# Recognition of a uracil-DNA glycosylase-like protein by a minibinder

The target was a bacterial protein containing a uracil-DNA glycosylase-like domain, and the sequence used may represent just one domain of it. Its binding site consisted largely of loops, with several arginines and exposed aromatic side chains.

Target sequence: MTEEQLQALRAAISVCRRCRDEPARGEGHRLPHEPRPVAVLSASARILIAGQAPGLRVHESGLPFNDASGDRLRQWLSVDRAAFYDQRNFAIVPMGFCFPGYDRHGSDLPPRSECAPLWRQRAMDAMPQIELVLAVGHYAQRWHLGTDCPKSMTETVRNWQRYAKRNSGISVLPLPHPSWRNTGWLRRHPWFEAELLPFLRERVQALTI

Starting minibinder, 78 residues: MTRRELMIAFAREYEFGVEYDDDDYEEFPSSPEQRAAFAAFLEKYGLTEEEGEELVEIFNRFEADDPDEFVRRFDASQ

In the starting model, the binder's helices gathered around the target loop from Y102 to S107, while a long acidic binder loop reached toward target S152, T154 and R188. All structures and binding outcomes described here were predicted rather than measured. Each mutant was made from, and compared with, the best design so far, called the current lead.

## E63→D

Binder loop residue E63 lay against target R57, close to the like charge of target D67. In the E63→D mutant, the binder's predicted hold on the target was weaker. The mutant could not be placed reliably, so its contacts offered no explanation.

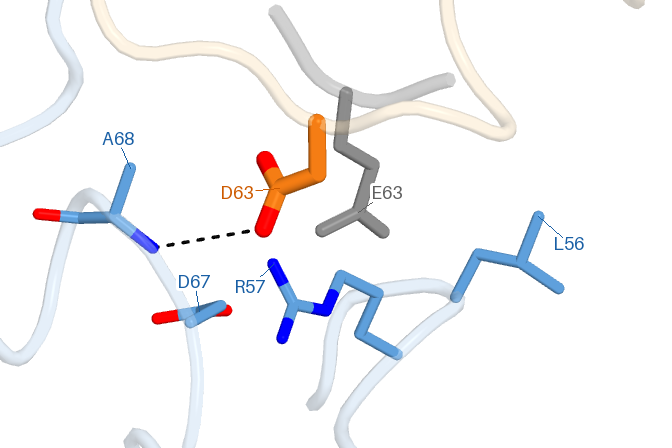
E63→D beside target L56, R57, D67 and A68, with the old side chain gray, the new one orange and target residues blue. Only one of the repeated predictions is pictured each time, with dashes for its possible hydrogen bonds; the text counts only contacts that most of the models share.

## N60→H

N60, in the binder's third helix, rested against target Y102. N60→H was predicted to leave the binder about as potent as the current lead. Histidine kept that contact and added a hydrogen bond to the backbone of target G106, but without evident benefit, and it was not retained.

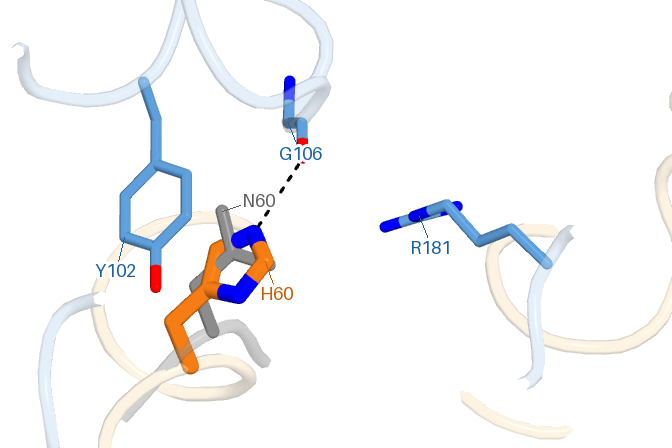
N60→H with target Y102, G106 and R181.

## S30→T, E53→D and A64→L

Binder loop residue S30 hydrogen-bonded to target D103 and H105, E53 in the third helix met target R104, and loop residue A64 grazed target W180. Modelling the three substitutions suggested poorer binding. No dependable pose emerged, and no single change could be blamed.

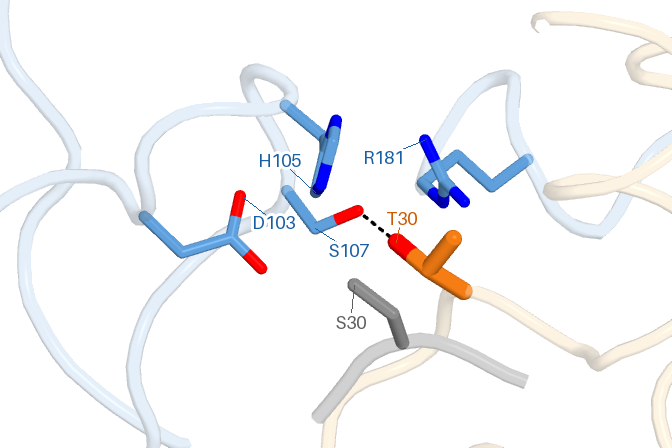
S30→T with target D103, H105, S107 and R181.

## D23→Y, E49→L and E53→D

Binder loop residue D23 hydrogen-bonded to target M153 and T154. In the third helix, E49 formed a salt bridge with target R104, which E53 also touched. In this mutant, the computed hold was weaker and the placement uncertain. Losing polar contacts may have contributed.

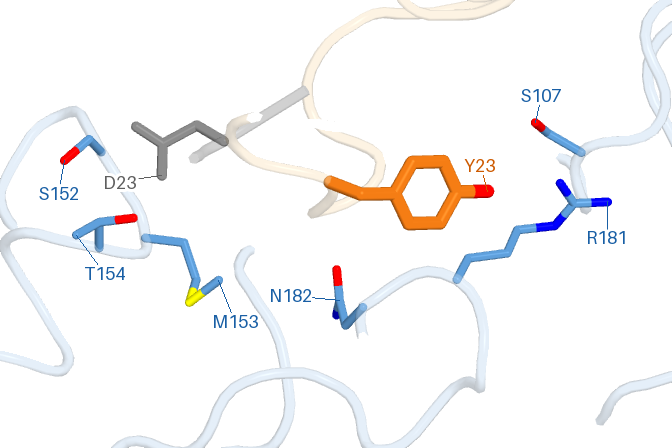
D23→Y, overlaid on the earlier design's pose, with target S152, M153 and T154.

## D24→G

D24, in the binder's acidic loop, had no consistent target partner. Prediction indicated that D24→G might render the binder less potent. The complex was too uncertain for contacts to explain why.

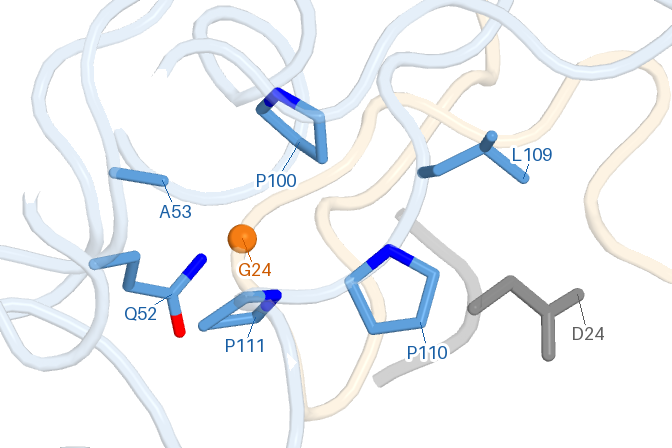
D24→G, overlaid on the earlier design's pose, with target Q52, L109 and P110.

## Y14→Q, E26→Y and Q34→L

Y14 and Q34, in the binder's first and second helices, both hydrogen-bonded to the backbone of target H105, while loop residue E26 touched target H138. Modelling the combination suggested poorer binding, with no settled pose. Disrupted recognition of target H105 was one possible cause.

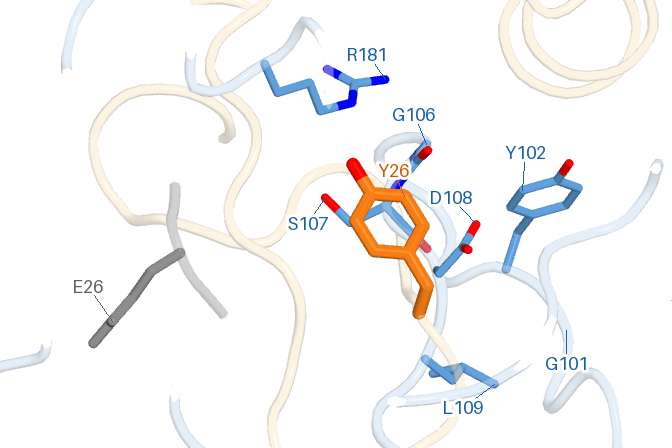
E26→Y, overlaid on the earlier design's pose, with target Y102, S107 and D108.

## E26→W, F28→I and A64→V

Among these binder loop residues, E26 met target H138, F28 nestled against target Q52 and D108 through P110, and A64 brushed target W180. In this mutant, the predicted hold was weaker. Without a reliable pose the cause remained open, and the starting design was still the current lead.

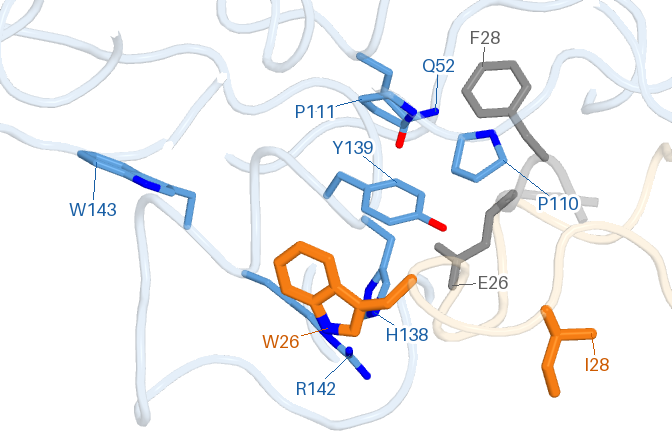
E26→W and F28→I, overlaid on the earlier design's pose, with target Q52, P110, H138 and Y139.

## D22→E

Binder loop residue D22 formed a salt bridge with target R188 and a hydrogen bond with target H189. D22→E was expected to leave the binder about equally potent. The longer side chain lay against target M153, N182 and W185 instead, apparently an even exchange, and was not kept.

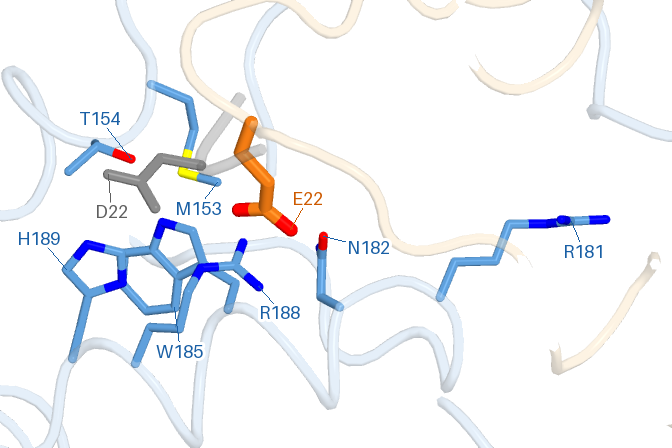
D22→E with target M153, N182, W185, R188 and H189.

## E15→M, D24→G and F28→Q

E15, in the binder's first helix, formed a salt bridge with target R181. In the loop, D24 lacked a steady partner and F28 covered target Q52 and D108 through P110. Modelling this mutant suggested far better binding, and it became the current lead.

Binder M15 and G24 made only glancing contacts, but Q28 formed a backbone-to-backbone hydrogen bond with target D108. Binder Y25 also gained a hydrogen bond to that aspartate, and the backbone of binder D22 gained one to target R188. The loop may have settled into a better fit, helped by glycine's conformational freedom. Yet D24→G alone had been unfavorable, so the gain could be assigned only to the combination.

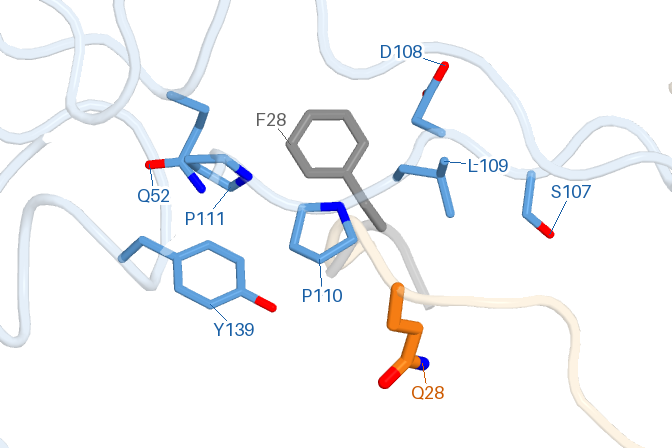
F28→Q with target Q52, D108, L109 and P110.

## Y20→A, D23→E and Q34→S

In the binder loop, Y20 hydrogen-bonded to target R181, and D23 to target S152, M153 and T154. Helical Q34 bonded to target H105 and S107. In this mutant, the modelled hold was far weaker.

Binder A20 offered just a backbone hydrogen bond to target R188, E23 kept only the bond to target S152, and S34 had no steady partner. New contacts elsewhere probably could not offset the erosion of these separate anchors.

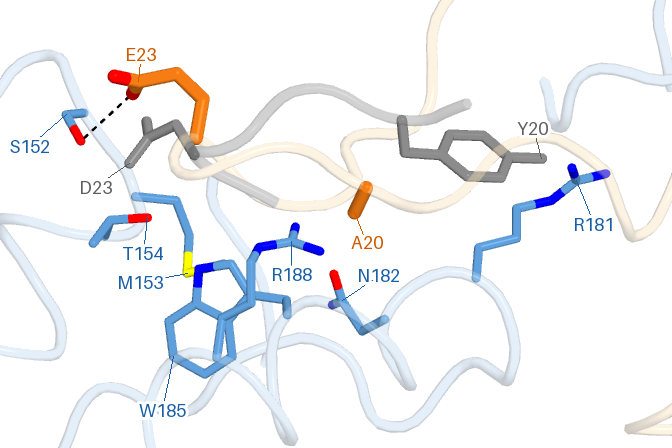
D23→E and Y20→A with target S152, M153, T154, R181 and R188.

## E63→D

In the current lead, E63 still touched target R57 and sat near target D67. Prediction indicated that E63→D might render this binder more potent, and the substitution was carried forward.

Aspartate formed a salt bridge with target R57 and a hydrogen bond to the backbone of target A68, while binder E27 gained a hydrogen bond to target H177. Since the same substitution had hurt the starting design, the shorter acid presumably fitted only in the setting created by the intervening changes.

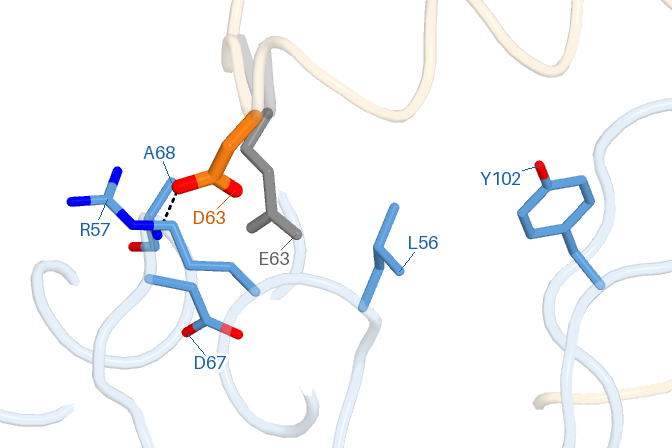
E63→D with target L56, R57, D67, A68 and Y102.

## R3→K

R3, in the binder's first helix, made no lasting target contact. Modelling R3→K suggested essentially unchanged binding. Lysine preserved the charge and likewise found no partner, which probably explained the indifference. It was not adopted.

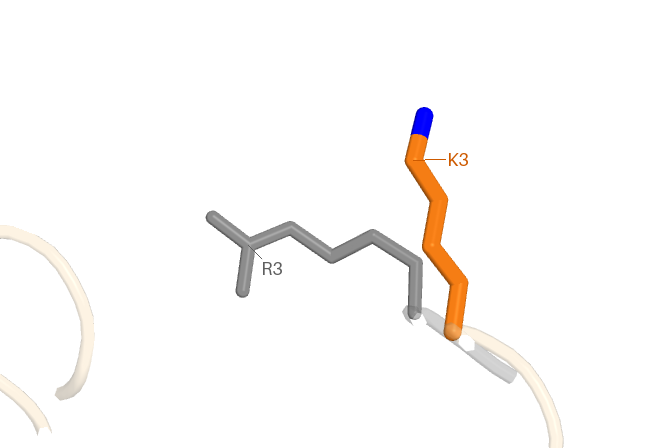
R3→K, with no target residue near enough to be drawn.

## M15→S

M15, in the binder's first helix, lightly brushed target G106, W180 and R181. In the M15→S mutant, the predicted hold was weaker. Serine grazed only target W180, and binder Y25 lost a hydrogen bond to target D108. Methionine's nonpolar bulk may have supported the surrounding interface despite its slight direct contact.

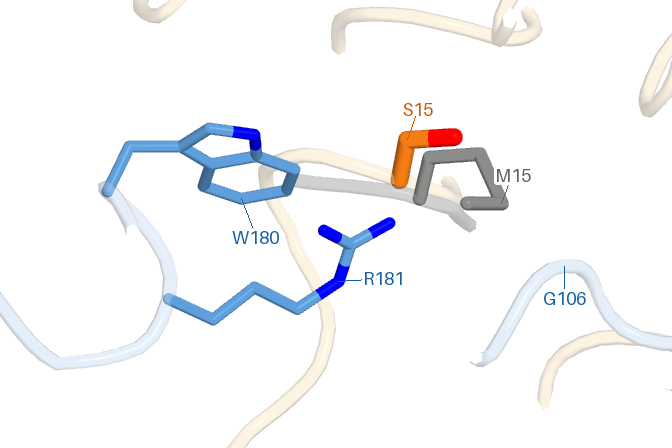
M15→S with target G106, W180 and R181.

## Y25→Q, D63→T and R73→D

Binder Y25 lay against target D108, S179 and R181 and hydrogen-bonded to target D108 and N182. Binder D63 paired with target R57, whose positive charge was near R73 of the binder's fourth helix. Modelling the three substitutions suggested far poorer binding.

The pose shifted. Binder Q25 merely skimmed target K151, T63 touched target L56 and R57 without a salt bridge, and D73 found no partner. Losing both the aromatic anchor and the charge pair plausibly outweighed any relief of repulsion, although the effects could not be separated.

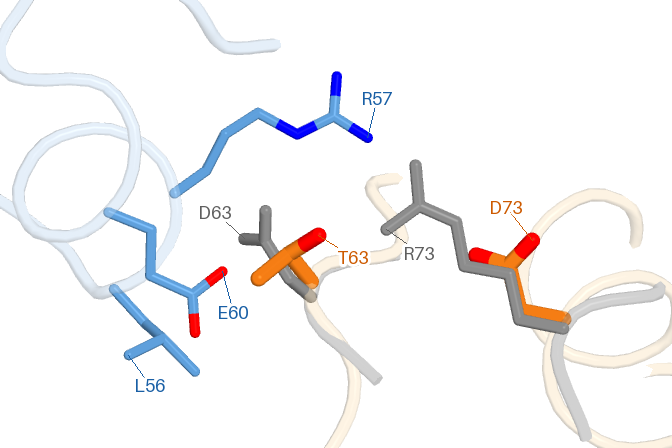
D63→T and R73→D with target L56, R57 and E60, the old binder overlaid on the new pose.

## N60→H

In the current lead's third helix, N60 still rested against target Y102. Modelling N60→H now suggested better binding, and this mutant became the current lead.

Histidine again touched target Y102 and G106 and hydrogen-bonded to the latter's backbone. Binder M15 now met target G106 and binder Y25 met target H177, although binder Y25 and E27 gave up some hydrogen bonds. Because the same histidine contacts had earlier been neutral, the benefit probably depended on the surrounding packing.

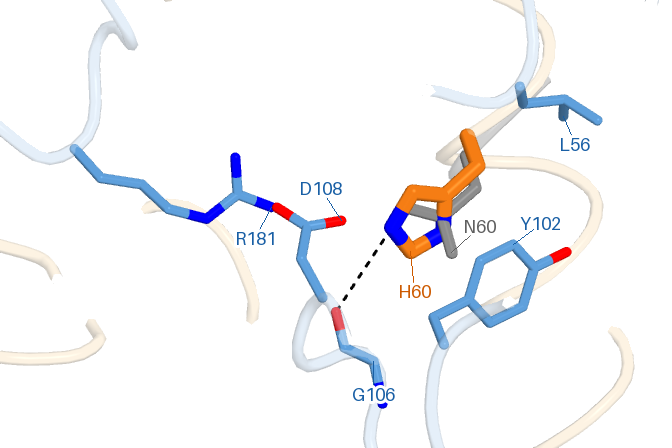
N60→H with target Y102, G106, D108 and R181.

## D63→F

Binder D63 held its salt bridge to target R57 and its hydrogen bond to target A68, despite the nearby charge of target D67. In the D63→F mutant, the computed hold was weaker. The ring lay against target D67, A68 and W180 but could make neither polar bond, suggesting that nonpolar contact was a poor substitute here.

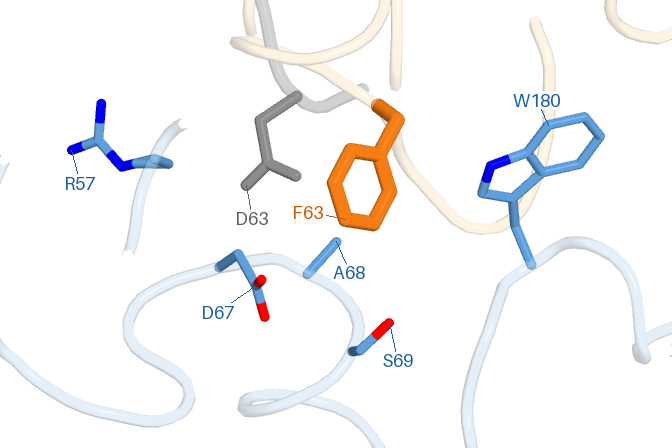
D63→F with target R57, D67, A68 and W180.

## E49→W

E49, in the binder's third helix, formed a salt bridge with target R104. E49→W was predicted to leave the binder about equally potent. Tryptophan lay against target R104 and H105, perhaps compensating for that bridge and for contacts lost at binder Q34, V56 and D63. It was not retained.

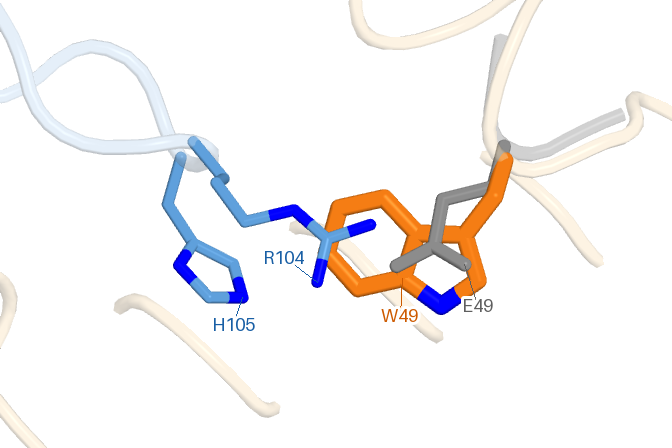
E49→W with target R104 and H105.

## The resulting design and the target's preferences

The best design carried E15→M, D24→G, F28→Q, N60→H and E63→D. It was predicted to bind far better than the starting design, through a confidently modelled interface.

Final sequence: MTRRELMIAFAREYMFGVEYDDDGYEEQPSSPEQRAAFAAFLEKYGLTEEEGEELVEIFHRFDADDPDEFVRRFDASQ

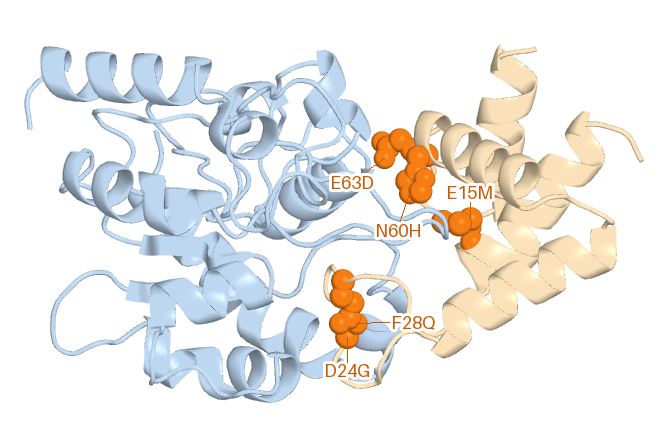
The final complex, with the target pale blue, the binder pale orange and side chains that differ from the start as orange spheres.

The predictions favored a binder that enclosed the target loop from Y102 to D108. Binder Y14, S30, Q34 and H60 supplied hydrogen bonds, F38 and V56 supplied nonpolar packing, and E49 and E53 paired with target R104. In the binder's long loop, the favored arrangement had a short acid at 23 facing target S152 through T154 and tyrosines at 20 and 25 against target R181. Glycine at 24 and glutamine at 28 were favored as a set with methionine at 15. At binder position 63, aspartate suited target R57 and A68, but like histidine at 60, it helped only after other substitutions were in place.

The predictions disfavored shrinking binder M15 to serine, replacing D63 with phenylalanine, and introducing G24 alone. Every combination that altered binder Y20, D23, Y25 or Q34 also fared worse, although none of those positions was tested singly. Binder positions 3, 22 and 49 tolerated the individual substitutions tried, without a predicted gain.